Q: The target is a glyoxalase/fosfomycin resistance/dioxygenase domain-containing protein from Mycobacteriales.

Target sequence: MTISAMARKTQVSQATGGGHLTPVTPSRHAPTMQISYLVLYVTDPEASAAWYTDALGLRFTEEQHGVNGPVHYSTALGGGTVLELFSAGDDHPVTRTRIGLVVPDPFGVRPAPTLITDPDGNRIEVTARAASA

Starting binder sequence: MKAKELVKALDEAQEKMSKEELKKNYKKEIEKFKKEFLEIYKELKEKGKEEAAQKFFISFANKLYQFEERADKALANQ

Predicted complex (target, then binder):
């Protein structure tokens, strides 16, 4: 865990924040490719939404396209990415992946990185970033 | 549980406060929540409840960030 925090700082120093020497930050606003949404196919979208709410403090909205469309859940992450939970099926098997998330540390407690596993086996690694001005 | 109660209180504050209340009370409310978080977090760590402390931090930090973001938008529209 401690080594992972140091490795994360090393891995990210080229692409993020204060150590990056790009002359302009607008590249993050306009021409750069960004993830607009990420779909996880899960065995039980309502149960997964409840799990993510409890584990990560997210707030989901229930959605459905049309009267007979699949009920799914969506939440906005920081930076505008939408995380969506859809029911898995024959066309879309259960998602088994790893997602890294960064949360601010406005409390100054510097927690160790945390790896948690959702109900379907997706690995969620949460790291805290110092809350600078 | 104290941690779950504080998370609920933060949710309720975020839902109840209008833009006008945010402009008036934002810093006071944020500091209150940070103080209460630290007391509970420290207690969990002292009791060796590492998983509970981590869970509490993650969920509360995200909710507090959302609260701060909403308040910043309200202040920017003055």
């Amino acid at each position: 865990m401690t080594i992972s925090a140091m490795a994360r700082k090393t891995q990210v120093s080229q692409a993020t924040g204060g150590g990056h020497l790009t002359p302009v930050t607008p590249s993050r606003h306009a021409p750069t490719m960004q993830i607009s949404y990420l779909v996880l196919y899960v065995t039980d979208p309502e149960a997964s939404a409840a799990w993510y709410t409890d584990a990560l403090g997210l707030r989901f909205t229930e959605e459905q396209h049309g009267v007979n469309g699949p009920v799914h859940y969506s939440t906005a992450l920081g930076g505008g990415t939408v995380l969506e939970l859809f029911s898995a099926g024959d066309d879309h098997p259960v998602t088994r992946t790893r997602i890294g998330l960064v949360v601010p540390d406005p409390f100054g407690v510097r927690p160790a990185p945390t790896l948690i596993t959702d109900p379907d086996g997706n690995r969620i690694e949460v790291t805290a970033r110092a809350a600078s001005a | 549980m104290k941690a779950k109660e504080l998370v609920k209180a933060l949710d309720e504050a975020q839902e109840k406060m209008s833009k006008e209340e945010l402009k008036k009370n934002y810093k006071k409310e944020i500091e209150k929540f940070k103080k209460e978080f630290l007391e509970i977090y420290k207690e969990l760590k002292e009791k060796g409840k590492e998983e509970a402390a981590q869970k509490f931090f993650i969920s509360f930090a995200n909710k507090l960030y959302q609260f701060e973001e909403r308040a910043d938008k309200a202040l920017a529209n003055q």

All structures and changes in binding here are computed, not measured.

True or false: the binder mutation Ala61Pro is predicted to favor binding.

A: False; it is predicted to disfavor binding. Ala61, in helix 3, only grazes target Pro104, Pro106 and Phe107. The mutant cannot be placed reliably on the target, so contacts don't explain the result. The starting design remains the parent sequence.

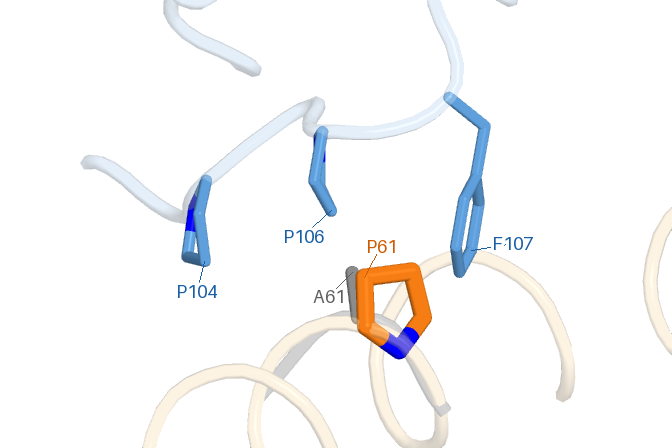
Ala61Pro beside target Pro104, Pro106 and Phe107, with the old side chain gray, the new one orange and target residues blue. In every panel, a dashed line is a polar contact in that particular model; a bond that most other predictions lack is treated as absent in the text.

Q: Would you keep or drop the mutant with Phe37Leu, Leu38Val, Ile58Pro and Ser59Asn?

A: Drop it; predicted binding suffers greatly, and no dependable complex emerges. Phe37, in helix 2, rests on target Phe107, and Ile58, in helix 3, on target Leu56, Thr114 and Val126. Leu38 and Ser59 make only glancing contact. Losing hydrophobic bulk could be responsible, but these mutations cannot be separated.

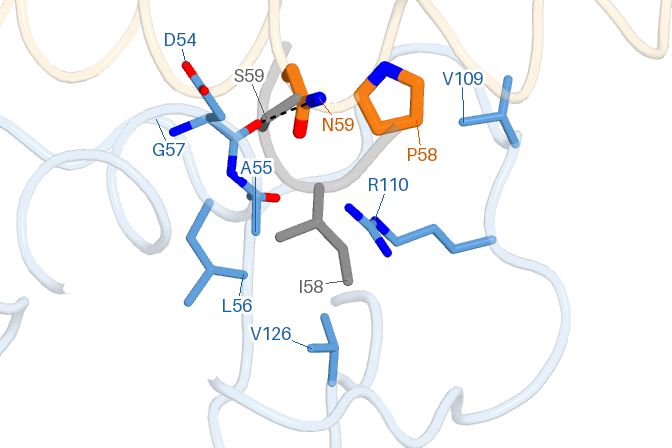
Ser59Asn and Ile58Pro near target residues including Asp54, Leu56 and Val126.

Q: Might Phe37Leu, Ser59Leu and Leu64Asn together be expected to weaken binding?

A: Yes, poorer binding is expected, with an uncertain pose. Phe37 and Leu64 both lie against target Phe107, whose ring may be less well covered by smaller or polar replacements. Position 59 also grows beside target Asp54 and Ala55. The parent sequence stays.

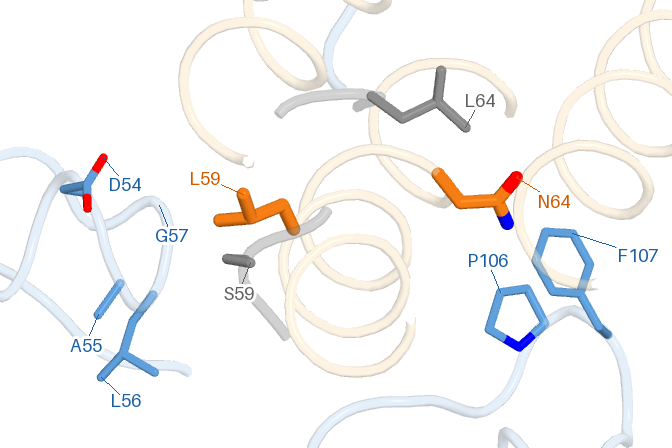
Ser59Leu and Leu64Asn with target Asp54 to Gly57, Pro106 and Phe107.

Q: True or false: Phe37Tyr with Tyr65Leu would improve predicted binding.

A: False; predicted binding weakens, so neither is kept. One adds a hydroxyl near target Phe107, and the other removes a ring from target Pro104. Either might be costly, but the mutant's position is too uncertain to tell.

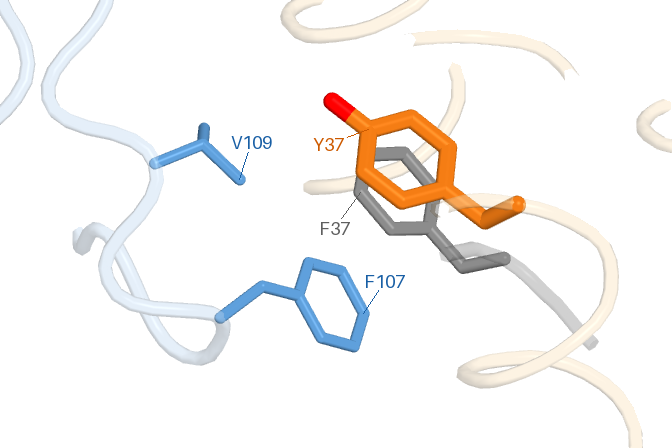
Phe37Tyr beside target Phe107 and Val109.

Q: Would you keep Phe60Met or drop it?

A: Keep it as the parent sequence; predicted binding improves. Both side chains reach from helix 3 to target Phe107, and binder Lys55 gains a close contact with target Asp54. Flexible methionine may fit against the target's ring more easily than another rigid ring does.

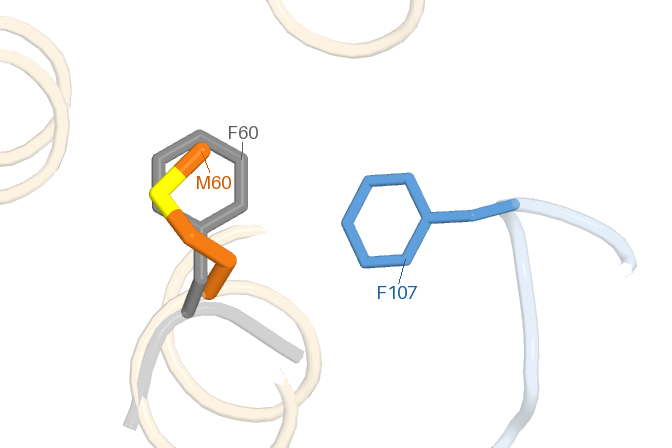
Phe60Met and target Phe107, with the earlier binder laid onto the mutant's pose.

Q: Should Lys34Tyr with Asn62Ile be expected to bind more poorly?

A: Yes, so the parent sequence stands. Lys34, in helix 2, touches target Pro106 and Phe107 and hydrogen-bonds to the Pro106 backbone; tyrosine retains only the Phe107 contact. Asn62 hydrogen-bonds to the backbone of target Leu56 and Gly57, whereas isoleucine merely rests against them and Val103. The added nonpolar surface may not repay those lost bonds.

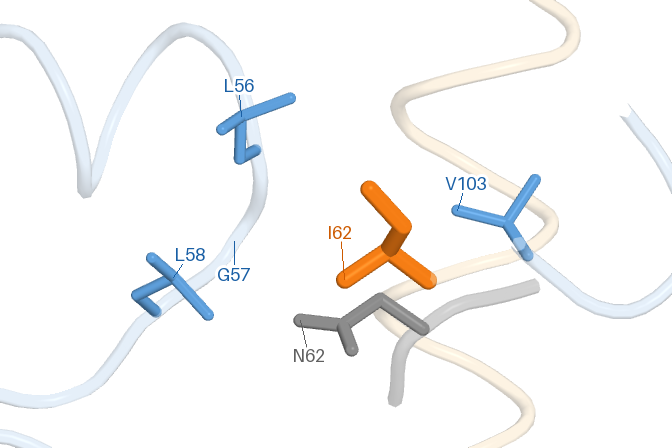
Asn62Ile among target Leu56, Gly57, Leu58 and Val103.

Q: True or false: combining Lys34Ala, Leu38Val, Tyr41Leu and Phe57Ile is predicted to help binding.

A: False; it is predicted to hurt badly and is discarded, with no trustworthy pose. Binder Phe57 spans target Asp105, Phe107, Val109, Pro111 and Ala128, while Tyr41 covers target Val109. All four side chains shrink, plausibly stripping support from this target loop.

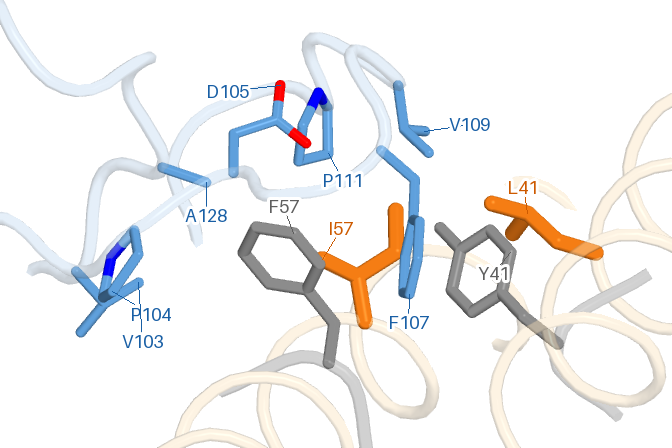
Phe57Ile and Tyr41Leu near target residues including Phe107, Val109 and Pro111.

Q: Is Phe37Pro one to keep or drop?

A: Drop it; modelled binding is far weaker, and the placement is unreliable. The ring that meets target Phe107 is gone, and proline, lacking a backbone amide hydrogen, may also distort helix 2.

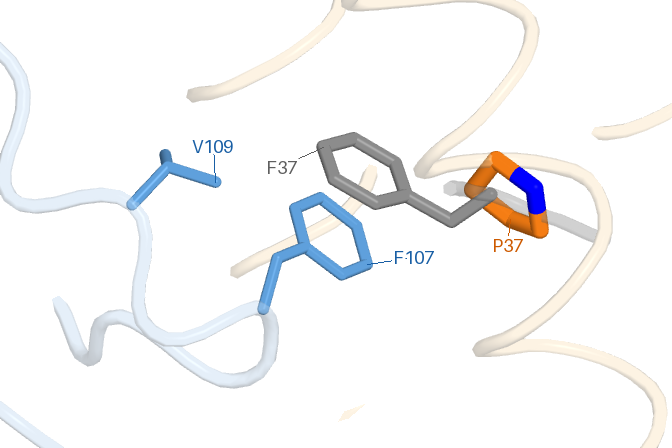
Phe37Pro beside target Phe107 and Val109.

Q: Might Glu15Asp be expected to bind more poorly?

A: No; it should bind better, and it becomes the parent sequence. Either acid forms a salt bridge from helix 1 to target Arg59, while binder Lys55 loses its close contact with target Asp54. The shorter aspartate may sacrifice less freedom on pairing, though the contacts show no clear cause.

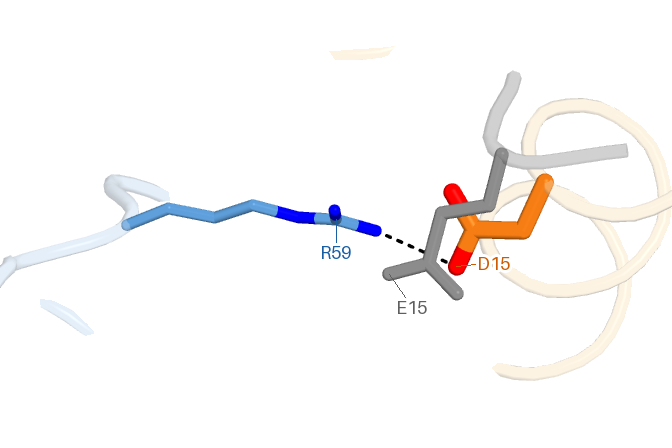
Glu15Asp facing target Arg59.

Q: True or false: Leu38His with Leu64Phe would favor binding in the predictions.

A: True, and both are carried forward. Leu38 only brushes target Phe107 and Val109, but histidine lies against Phe107 and hydrogen-bonds to its backbone. Phe64 keeps leucine's contacts with target Pro106 and Phe107, although binder Lys34 and Ala61 slip off Pro106. The new bond is a plausible source of the gain, but it is not tested alone.

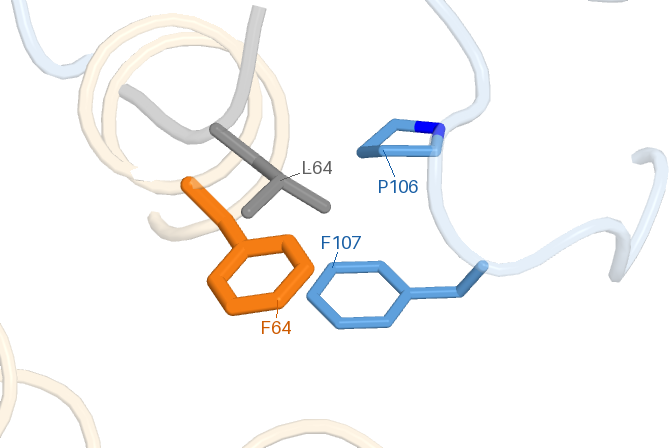
Leu64Phe against target Pro106 and Phe107.

Q: Would you keep or drop Ser59Ala, Ala61Pro, Lys63Arg and Tyr65Met together?

A: Keep them all; computed binding improves. Pro61 nestles against target Val103, Pro104 and Pro106, which alanine scarcely reaches. Arg63 retains lysine's contact with target Gly57 and adds hydrogen bonds to the backbone of Thr53 and Asp54, near a helix end where carbonyls are typically available. Ala59 remains a light contact, and Met65 keeps target Pro104 but loses Pro106. Binder Ile58 also gains target Ile116. Ala61Pro alone hurts the starting design's prediction, so its effect may depend on its neighbors.

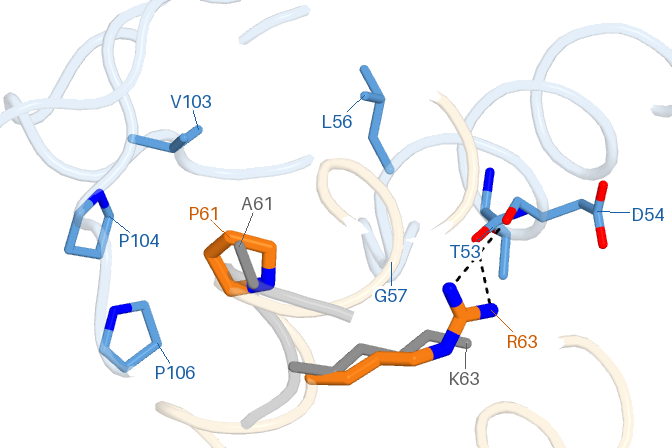
Ala61Pro and Lys63Arg with target residues including Thr53, Asp54, Val103, Pro104 and Pro106.

Q: Would you expect poorer binding from Pro61Ala with Phe64Leu?

A: Yes, predicted binding falls, so the parent sequence stays. Ala61 holds target Pro106 but gives up Val103 and Pro104, and binder Ile58 loses target Ile116. Leu64 touches the same residues as phenylalanine. That suggests position 61, without isolating it.

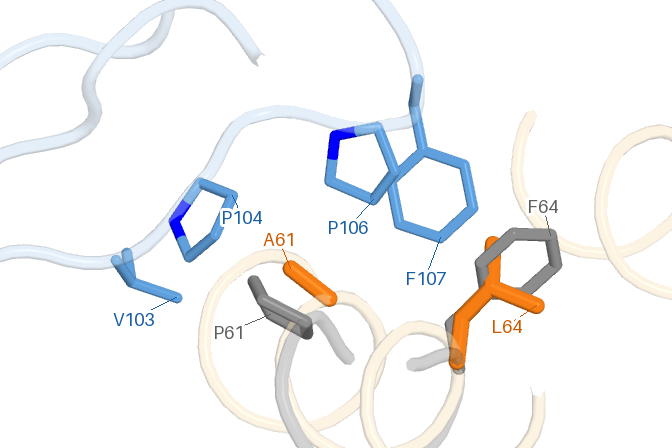
Pro61Ala and Phe64Leu beside target Val103, Pro104, Pro106 and Phe107.

Q: True or false: Ala59Leu, Asn62Arg, Phe64Trp and Met65Trp together favor predicted binding.

A: False; the prediction is much worse, and they are dropped. In the parent sequence, positions 59 and 62 sit by target Gly57, and 64 and 65 by the loop from target Pro104 to Phe107. Enlarging them all could crowd the interface, but no reliable pose is available to check.

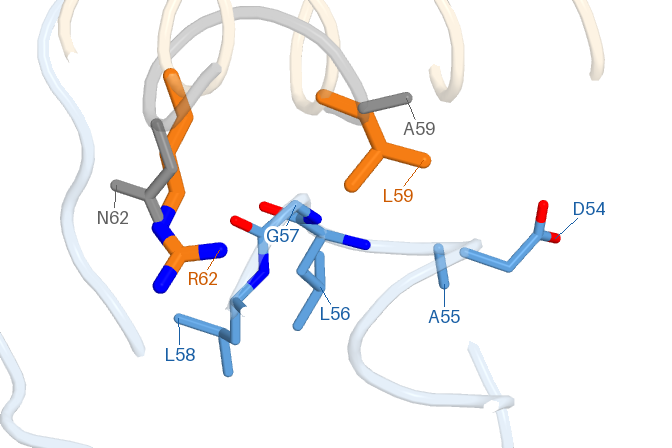
Asn62Arg and Ala59Leu near target Asp54 to Leu58, with the mutant laid onto the earlier design's pose.

Q: Keep or drop Asn62Gln?

A: Drop it; predicted binding suffers severely. The longer amide keeps target Gly57 and reaches Leu58, and binder Gln66 gains a hydrogen bond to target Arg59, while binder Phe37 loses target Val109. These shifts don't account for so large a decline.

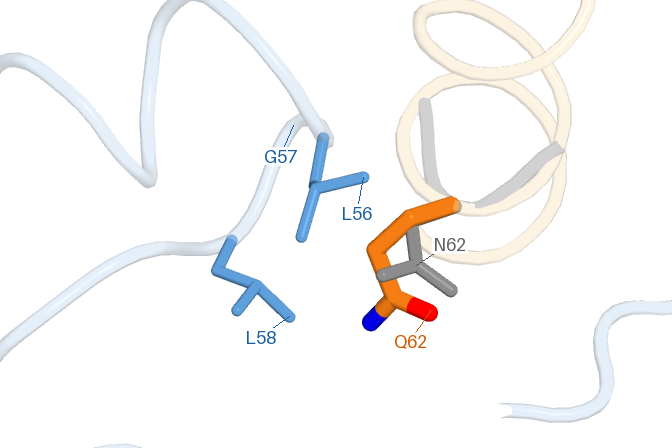
Asn62Gln beside target Leu56, Gly57 and Leu58.

Q: Might Ala59Leu on its own be expected to weaken binding?

A: Yes, much poorer binding is expected, and it is set aside. Alanine skims target Asp54 through Gly57, whereas leucine presses on Ala55. Binder Gln66 again bonds to target Arg59, without rescuing the result. There is probably little room for a large side chain at position 59.

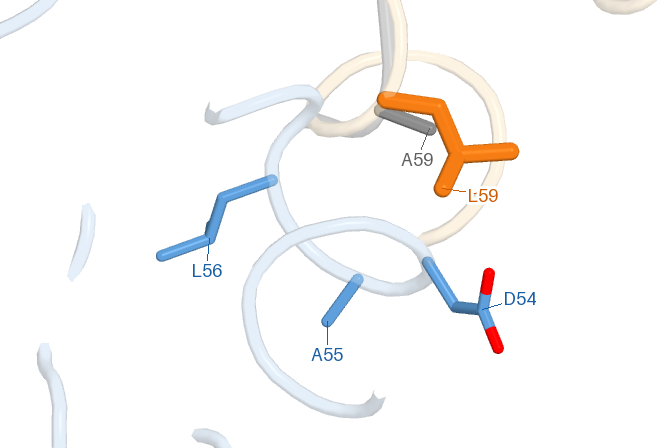
Ala59Leu beside target Asp54, Ala55 and Leu56.

Q: True or false: Ile58Gln, Met60Arg and Gln66Asn together would strengthen predicted binding.

A: False; it weakens sharply, the pose is unresolved, and the parent sequence stands. Ile58 sits among target Leu56, Thr114, Ile116 and Val126, and Met60 against target Phe107, while Gln66 is peripheral. Polar or charged groups probably suit those largely nonpolar surfaces poorly.

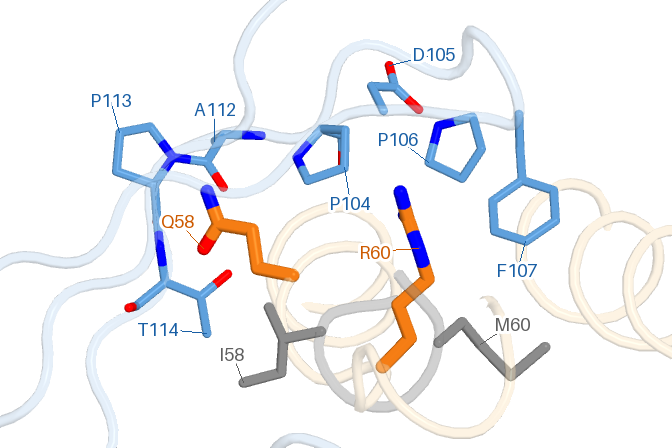
Ile58Gln and Met60Arg near target residues including Phe107, Pro113 and Thr114, with the mutant laid onto the earlier design's pose.

Q: Would you retain Phe57Ile by itself?

A: No; modelled binding drops steeply. Isoleucine keeps target Val109 and Pro111 but loses Asp105, Phe107 and Ala128. Binder His38 also loses its hydrogen bond, and binder Phe37 and Gln54 lose contacts. The broad ring seems to fill this site and help seat its neighbors.

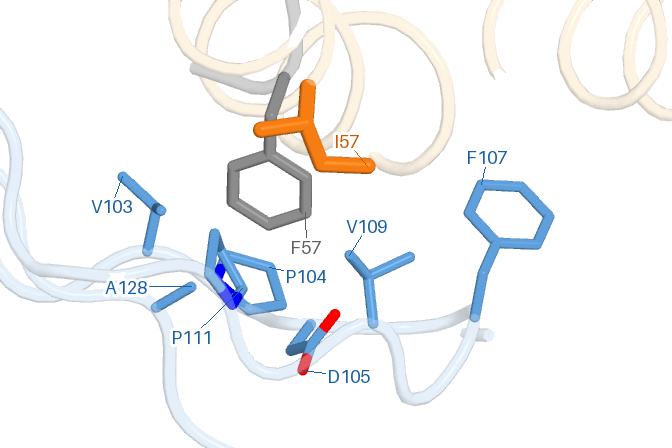
Phe57Ile among target residues including Asp105, Phe107, Val109, Pro111 and Ala128.

Q: Might the mutant with Gln14Ile, Asn62Gln and Phe64Met be expected to bind more poorly?

A: No; it should bind better, and it becomes the parent sequence. Position 14, in helix 1, hardly meets target Arg59 before or after. Gln62 adds target Leu58, and Met64 preserves the contacts with target Pro106 and Phe107. Since Asn62Gln alone is strongly unfavorable in the predictions, its companions evidently matter, though the contacts don't show how.

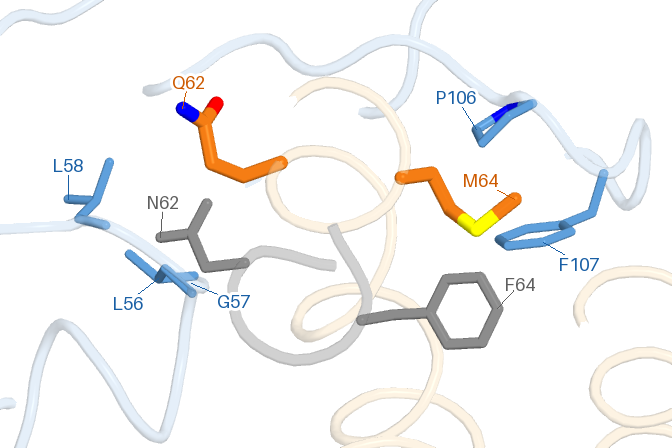
Asn62Gln and Phe64Met with target Leu56, Gly57, Leu58, Pro106 and Phe107.

Q: True or false: Pro61Val is predicted to favor binding.

A: False; it is predicted to disfavor it, so proline stays. Valine also touches target Val103, Pro104 and Pro106, but binder Ile58 loses target Ile116 and Met64 loses target Pro106, despite gains elsewhere. In this setting, proline's shape may position helix 3 better.

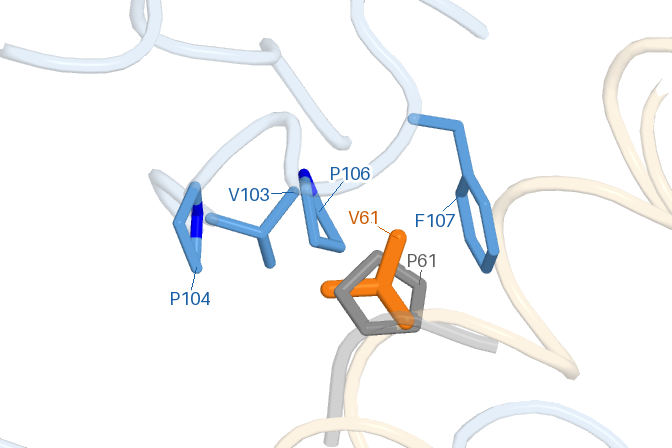
Pro61Val against target Val103, Pro104, Pro106 and Phe107.

Q: Which design comes out best overall?

A: The one that adds Gln14Ile, Asn62Gln and Phe64Met to the earlier kept mutations. It is predicted to bind far better than the starting design, with a confidently modelled interface.

Final binder sequence: MKAKELVKALDEAIDKMSKEELKKNYKKEIEKFKKEFHEIYKELKEKGKEEAAQKFFIAMPQRMMQFEERADKALANQ

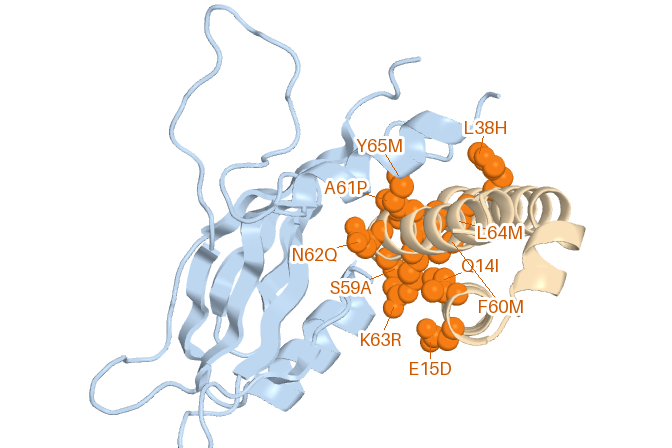
The final complex, with the target pale blue, the binder pale orange and side chains that differ from the start as orange spheres.

Q: What does this target want from a binder?

A: The predictions favor a largely hydrophobic grip on the target loop around Phe107. Binder Phe57 supplies a broad ring, joined by aromatic Phe37 and Tyr41 and flexible Met60 and Met64. Nonpolar Ile58 covers the patch around target Leu56, Ile116 and Val126, and compact Pro61 fits by target Val103, Pro104 and Pro106.

Around that core, the favored design has hydrogen-bond donors facing the target backbone, notably His38 and Arg63, and the acids Asp11 and Asp15 paired with target Arg59. Binder position 59 does best small.

The predictions argue against replacing binder Phe57 with isoleucine, putting proline at 37 or adding bulk at 59 and, less directly, against polar groups at 58 and 60. Pro61 and Gln62 are favored only when introduced with other mutations, so neither should be assumed to help alone.